Interviewer: The target is the mRNA interferase YafQ from Bacteroidota, possibly just one domain of it, and the site is a mostly helical surface. The binder is a nanobody.

Target sequence: MFEVVFTGTFKKDYKRCIKHRLGISALDELIKQLEKTGTVPRTNKPHLLSGNLSGYWECHVKPDWLLIWLKDETNKVITLVGTGTHFDLFR

Starting nanobody: EVQLVESGGGLVQPGGSLTLSCAASGFTISNFIMAWYRQAPGKKRELVAPIFDEGDIDYMKSVKGRFTISRDNAKNSVYLQMNSLRAEDTAVYYCAAFLLLTFTAYWGQGTLVTVSS

Backbone model:
Amino acid sequence: MFEVVFTGTFKKDYKRCIKHRLGISALDELIKQLEKTGTVPRTNKPHLLSGNLSGYWECHVKPDWLLIWLKDETNKVITLVGTGTHFDLFR
Amino acid sequence: EVQLVESGGGLVQPGGSLTLSCAASGFTISNFIMAWYRQAPGKKRELVAPIFDEGDIDYMKSVKGRFTISRDNAKNSVYLQMNSLRAEDTAVYYCAAFLLLTFTAYWGQGTLVTVSS
């Protein structure tokens, strides 16, 4: 089990996903799995990021909808840092 | 016990008005994102309007200008004022509450709104 926390930026992103009529239940299900196991299914294509975001994880909620988190394996904490389309996250 | 109880549904003629209410018990709505959803027969449930914990609001395009969502944290309640009702507004209307901190969702049982001559 992991403790799941989130940033103020993630909160804004989550609200934007609701406003854009994205199926928020798909995101909530992945977050529950992160809480339980610290991972998401391989079909969501989880991978580590590089560069300025080295150490952060990314996966696809849907093909054009991303979730980004930081995983602290030692303390069993996952910090949700962003979600949304590639355009919204990296514009 | 956590409950969301919707009320105010009924039969109304086109052009009419209804006010839906959602009373929460077993929790306080202050930190929740509250929302109205609706589901017409044979269709997927759709988001009508969220009202966020900071008070910001968004409306689906077909109801903007006709419907008004509001929340009263002191009364632990959420409202949907529906004006200029149309036949396509016929649906079961559901109140929902989302707490981001724990990814918790609560749903009401729904209240039927029928817009018919």

What makes up the site?

Designer: The target's helices supply F10, K11, Y14, K15, I18, K19, I24, D28 and I31, its strands F6 and L80, and a loop R21. Numbering runs sequentially along each chain, with no antibody scheme. Every structure and outcome here is computed, and none is measured in a lab.

Interviewer: The first round makes F103L in the binder's CDR3. What happens?

Designer: It is predicted to be harmless but no help, so the start remains the running best. L103 rests against the target's I31 and K32. The start cannot be placed reliably on the target, leaving no old contacts to compare.

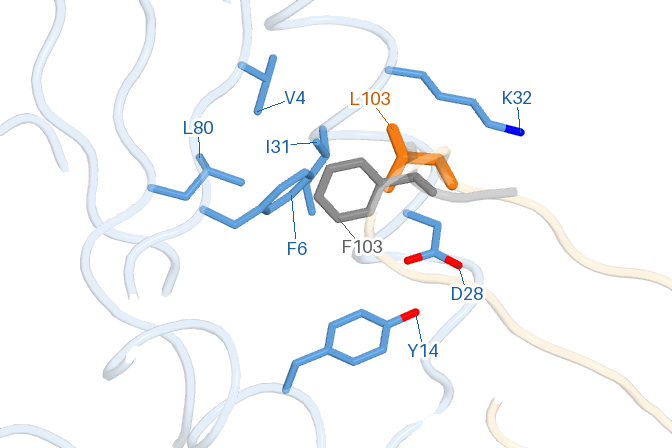
F103L is shown with the old side chain gray, the new one orange and target residues blue, including F6, Y14, I31 and K32. Throughout, dashed lines are the polar contacts of just the one model drawn; the discussion ignores those that don't recur across predictions.

Interviewer: What about I33V in CDR1 with F98H in CDR3?

Designer: The pair is expected to help, and both changes carry forward. The binder now has a defined position, with V33 against the target's K15 and I18, and H98 also on I18. Smaller side chains may fit better around I18, though this round cannot divide the credit.

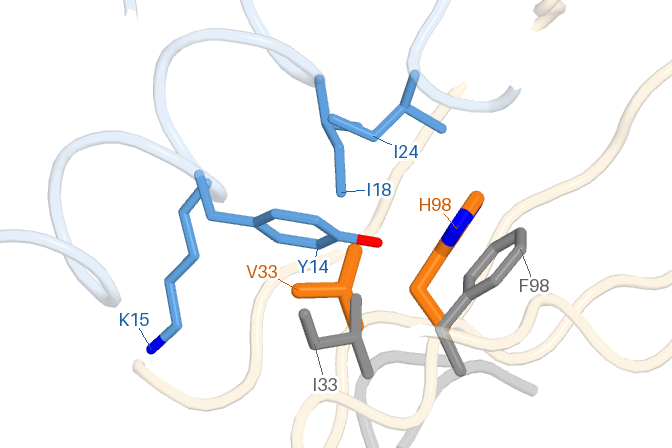
I33V and F98H are shown with target residues Y14, K15, I18 and I24.

Interviewer: And F32A, in CDR1?

Designer: The modelled interaction gets much stronger, making this the running best. Neither side chain keeps a steady contact with the target. Elsewhere, binder L100 gains packing on target K15, while binder E54, L101 and T104 lose their respective contacts with target K15, F6 and K32. Those shifts don't explain the gain; removing the ring may let the loops settle differently.

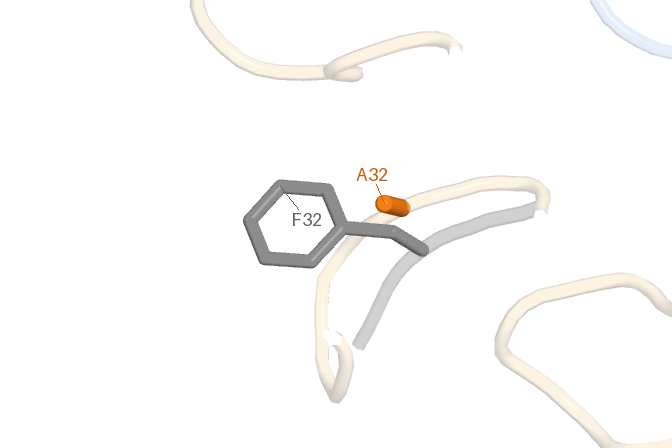
F32A is shown with no target residue close enough to draw.

Interviewer: How does H98W in CDR3 fare?

Designer: It is predicted to be very harmful, so histidine stays. Where histidine touches the target's I18, tryptophan also reaches Y14 and I24. However, binder P50 comes off target I18, and binder D58 off K19. The large ring may make its extra contacts by displacing CDR2.

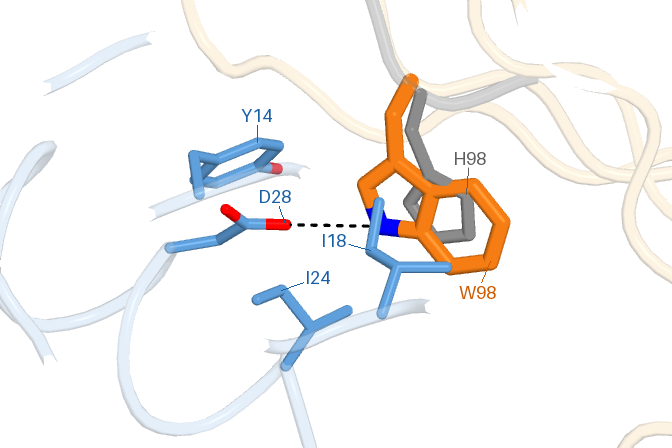
H98W is shown with target residues Y14, I18, I24 and D28.

Interviewer: What do F52D in CDR2 and A105T in CDR3 do?

Designer: Their predicted effect is positive, and both join the running best. F52 lies against the target's K15, I18 and K19; aspartate gives up I18 but forms salt bridges with both lysines. Binder E54 and D56 also gain bridges, to K15 and K19 respectively, and binder P50 shifts from I18 to K19. Position 105 only grazes target D28 before and after. Matching acids to lysines is the likely benefit, although neither change is isolated.

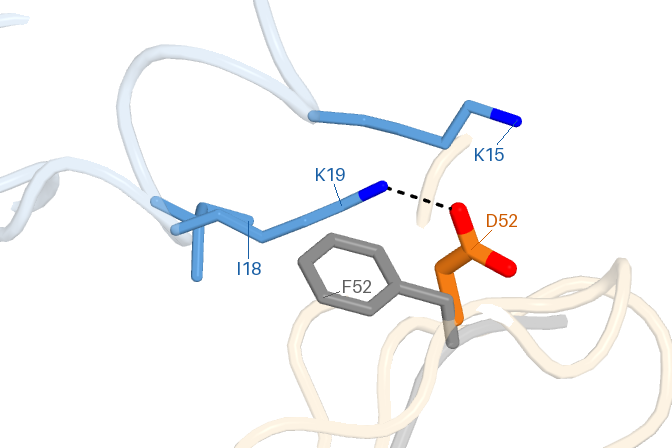
F52D is shown with target residues K15, I18 and K19.

Interviewer: What follows from D58E in CDR2?

Designer: The modelled interaction is about the same, and D58 stays. Glutamate keeps the packing on target K19 and the backbone hydrogen bond to target R21. The salt bridge to R21 goes, as does binder D52's packing on K19, so neither looks essential.

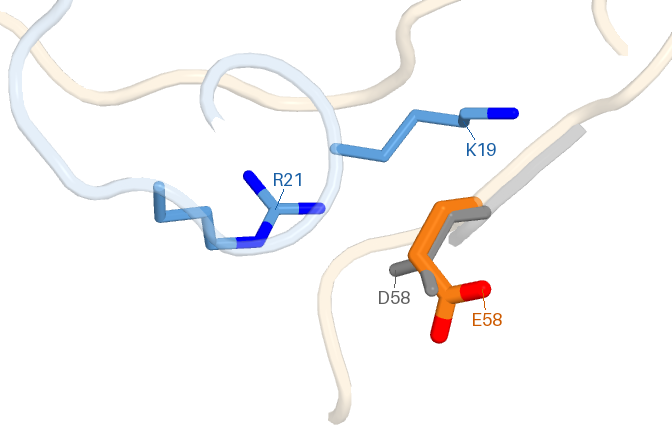
D58E is shown with target residues K19 and R21.

Interviewer: Suppose N31S in CDR1 comes with T105E in CDR3?

Designer: That is expected to hurt, and neither is kept. Serine loses the asparagine's faint contact with target K11. E105 touches and hydrogen-bonds to target S25, but brings its negative charge near target D28. Binder L100 also loses its packing on K11. Charge repulsion is a plausible cause, though the serine may share the blame.

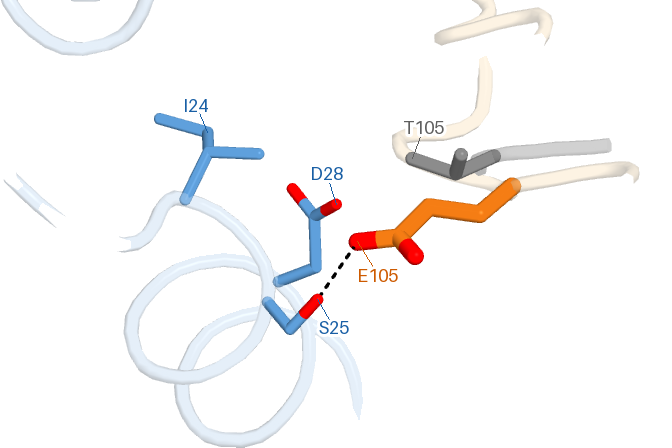
T105E is shown with target residues I24, S25 and D28.

Interviewer: And Y59N in CDR2 with H98A in CDR3?

Designer: The predicted effect is strongly negative, so the running best stands. Beforehand, Y59 just brushes target R21 and H98 sits on target I18; afterwards, the binder has no reliable placement. Alanine may leave a gap over I18, but the loss of tyrosine could matter too.

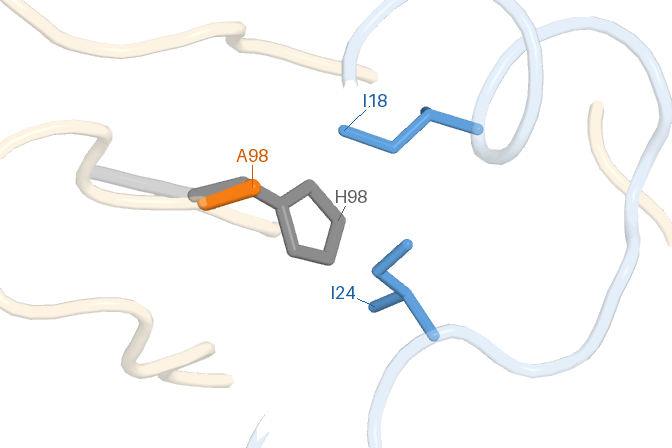
H98A is shown with target residues I18 and I24.

Interviewer: What about D53Q in CDR2 alongside H98F in CDR3?

Designer: The modelled interaction gets much weaker, and both are dropped. D53 forms salt bridges with the target's K11 and K15, which neutral glutamine hardly reaches. Binder D52 loses its hold on target K19 as well. F98 adds target I24 to the I18 contact. Lost charge pairing may outweigh the added packing, though this round doesn't separate the changes.

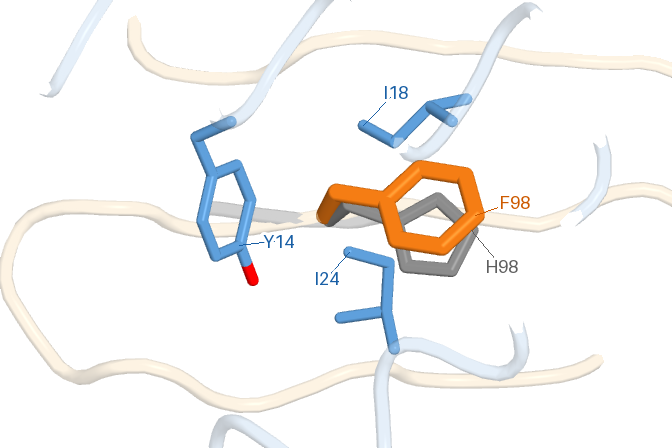
H98F is shown with target residues Y14, I18 and I24.

Interviewer: How do D58W in CDR2 and L101V in CDR3 come out?

Designer: They are expected to hurt a great deal, and neither carries forward. Tryptophan still lies on target K19 but loses both the salt bridge and the backbone hydrogen bond to R21. Valine only skims target F6, where leucine packs against it. Binder P50 and D52 also stop packing on K19, so the bulky ring may be disturbing CDR2, with valine's share unknown.

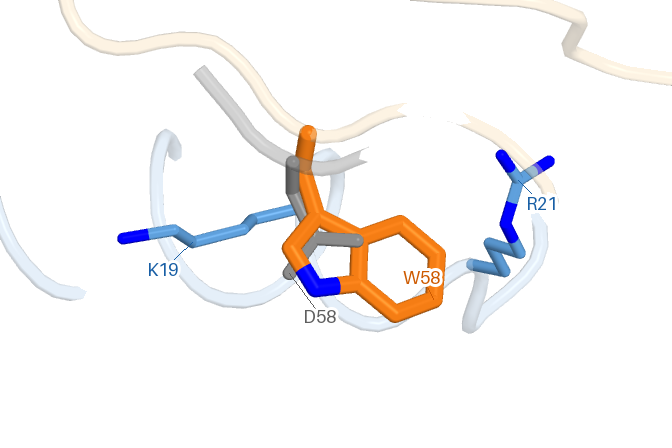
D58W is shown with target residues K19 and R21.

Interviewer: And D58Y in CDR2 with F103I in CDR3?

Designer: This pair is predicted to be very harmful and is set aside. The binder can no longer be positioned with confidence. In the running best, D58 engages the target's K19 and R21, while F103 nestles among its F6, F10, Y14, I31 and L80. That hydrophobic pocket plausibly suits a broad ring, but either change could cause the loss.

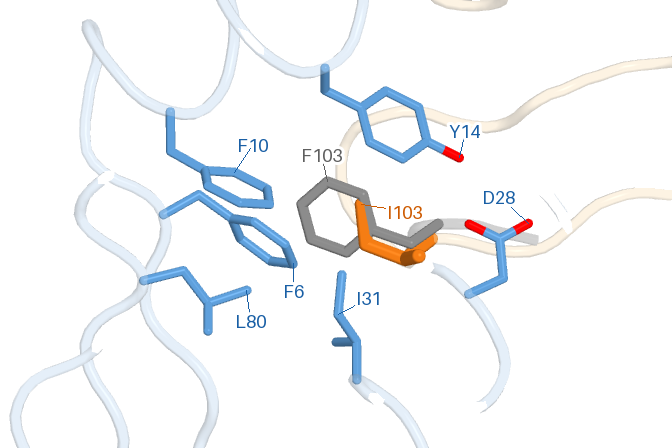
F103I is shown with target residues F6, F10, Y14, D28, I31 and L80.

Interviewer: V33I restores the starting residue in CDR1. What is the result?

Designer: The predicted effect is negative, so valine stays. Isoleucine keeps the contacts with target K15 and I18 and adds Y14. Among other shifts, binder L100 leaves target K15 and gains F6, while binder D52 stops packing on K19. The extra carbon may nudge the neighbouring loops into a poorer fit.

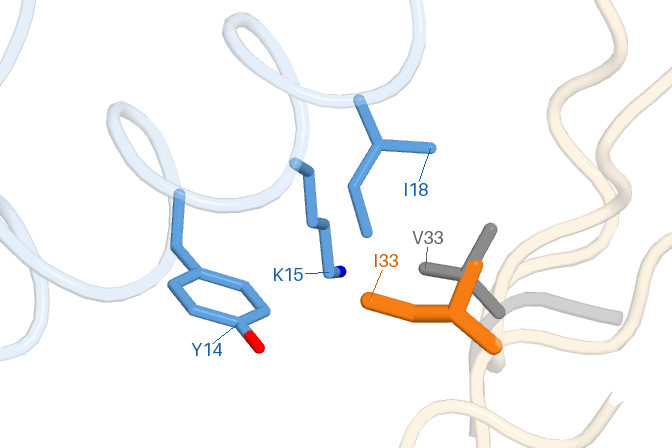
V33I is shown with target residues Y14, K15 and I18.

Interviewer: What does L101I do in CDR3?

Designer: It is predicted to be harmless, with no gain, so the running best is unchanged. Leucine's packing on target F6 shrinks to a light touch. Binder P50 picks up target I18, and binder D52 loses its packing on K19. Close contact with F6 seems dispensable at this position.

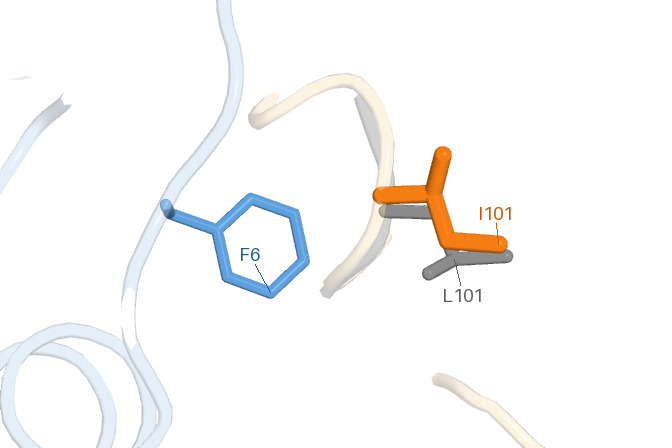
L101I is shown with target residue F6.

Interviewer: And L101T at the same position?

Designer: The modelled interaction gets stronger, and threonine enters the running best. It too only grazes target F6, and binder P50 again gains I18. Binder D52 loses its packing and salt bridge with target K19, and binder D58 its backbone hydrogen bond to R21. The contacts don't account for the improvement; a small polar residue may simply suit the edge of the interface.

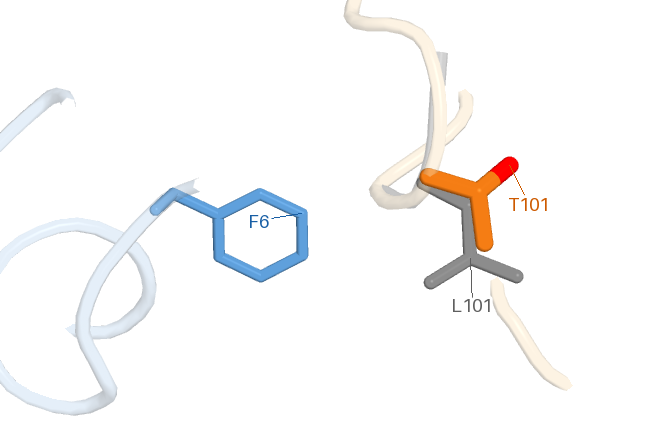
L101T is shown with target residue F6.

Interviewer: What happens with H98F alone, in CDR3?

Designer: It is expected to hurt, so histidine is retained. Phenylalanine touches target I24 as well as I18, but binder P50 loses I18 and binder L100 loses target K11. As with tryptophan, a larger ring seems to gain local contact at its neighbours' expense.

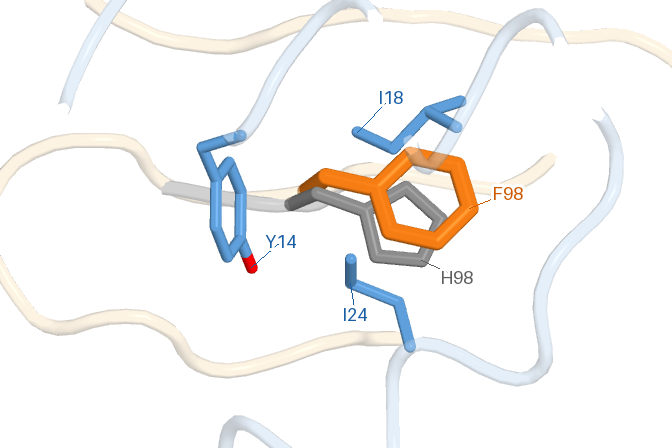
H98F is shown with target residues Y14, I18 and I24.

Interviewer: How about V33E in CDR1 with D52G in CDR2?

Designer: The predicted effect is strongly negative, and neither is kept. E33 gains a salt bridge to target K15 but loses valine's contact with I18. Glycine gives up the aspartate's packing and bridge with K15. Binder D56 gains a bridge to that lysine, while binder P50 leaves I18 and binder T105 loses a hydrogen bond to target D28. The new charge pairs apparently cannot make up for these losses.

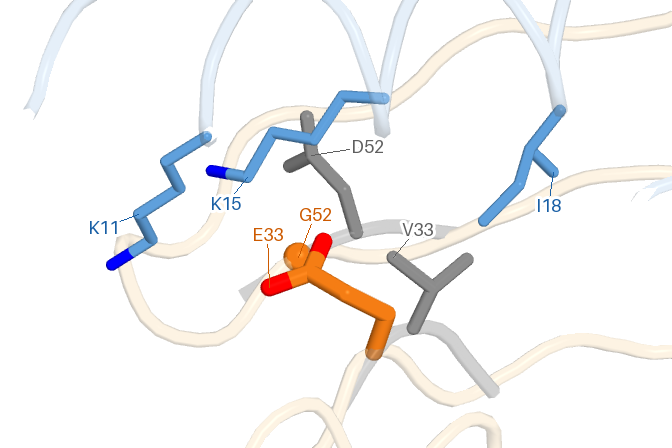
V33E and D52G are shown with target residues K11, K15 and I18.

Interviewer: Which design is best overall?

Designer: The one carrying F32A, I33V, F52D, F98H, L101T and A105T. Its modelled interaction is much stronger than the start's, and its interface is predicted with confidence.

Its sequence: EVQLVESGGGLVQPGGSLTLSCAASGFTISNAVMAWYRQAPGKKRELVAPIDDEGDIDYMKSVKGRFTISRDNAKNSVYLQMNSLRAEDTAVYYCAAHLLTTFTTYWGQGTLVTVSS

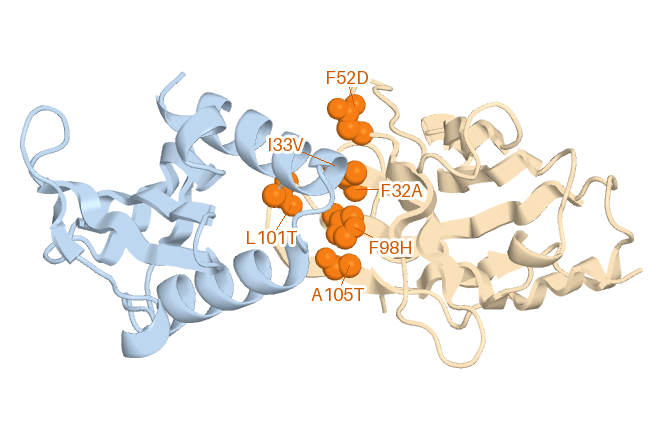
The whole final complex is shown with the target pale blue, the binder pale orange and side chains that differ from the start as orange spheres.

Interviewer: So what does this target want from a binder?

Designer: The predictions favor an acidic CDR2 facing the target's basic residues. Binder D52, D53 and E54 pair with target K15, D53 also with K11, D56 with K19, and D58 with R21, although glutamate is tolerated at 58.

They also favor a snug fit around target I18, made by binder V33, P50, H98 and framework L47. In CDR3, L100 lies across the target's K11, Y14 and K15, F103 fills the hydrophobic pocket, and T105 hydrogen-bonds to target D28. Alanine at binder position 32 and threonine at 101 are preferred despite making little or no contact.

The predictions argue against enlarging binder V33 or H98. With less certainty, since these changes come in pairs, they also disfavor aromatic rings at 58, removing the acids at 52 or 53, alanine at 98, isoleucine at 103, and glutamate at 33 or 105.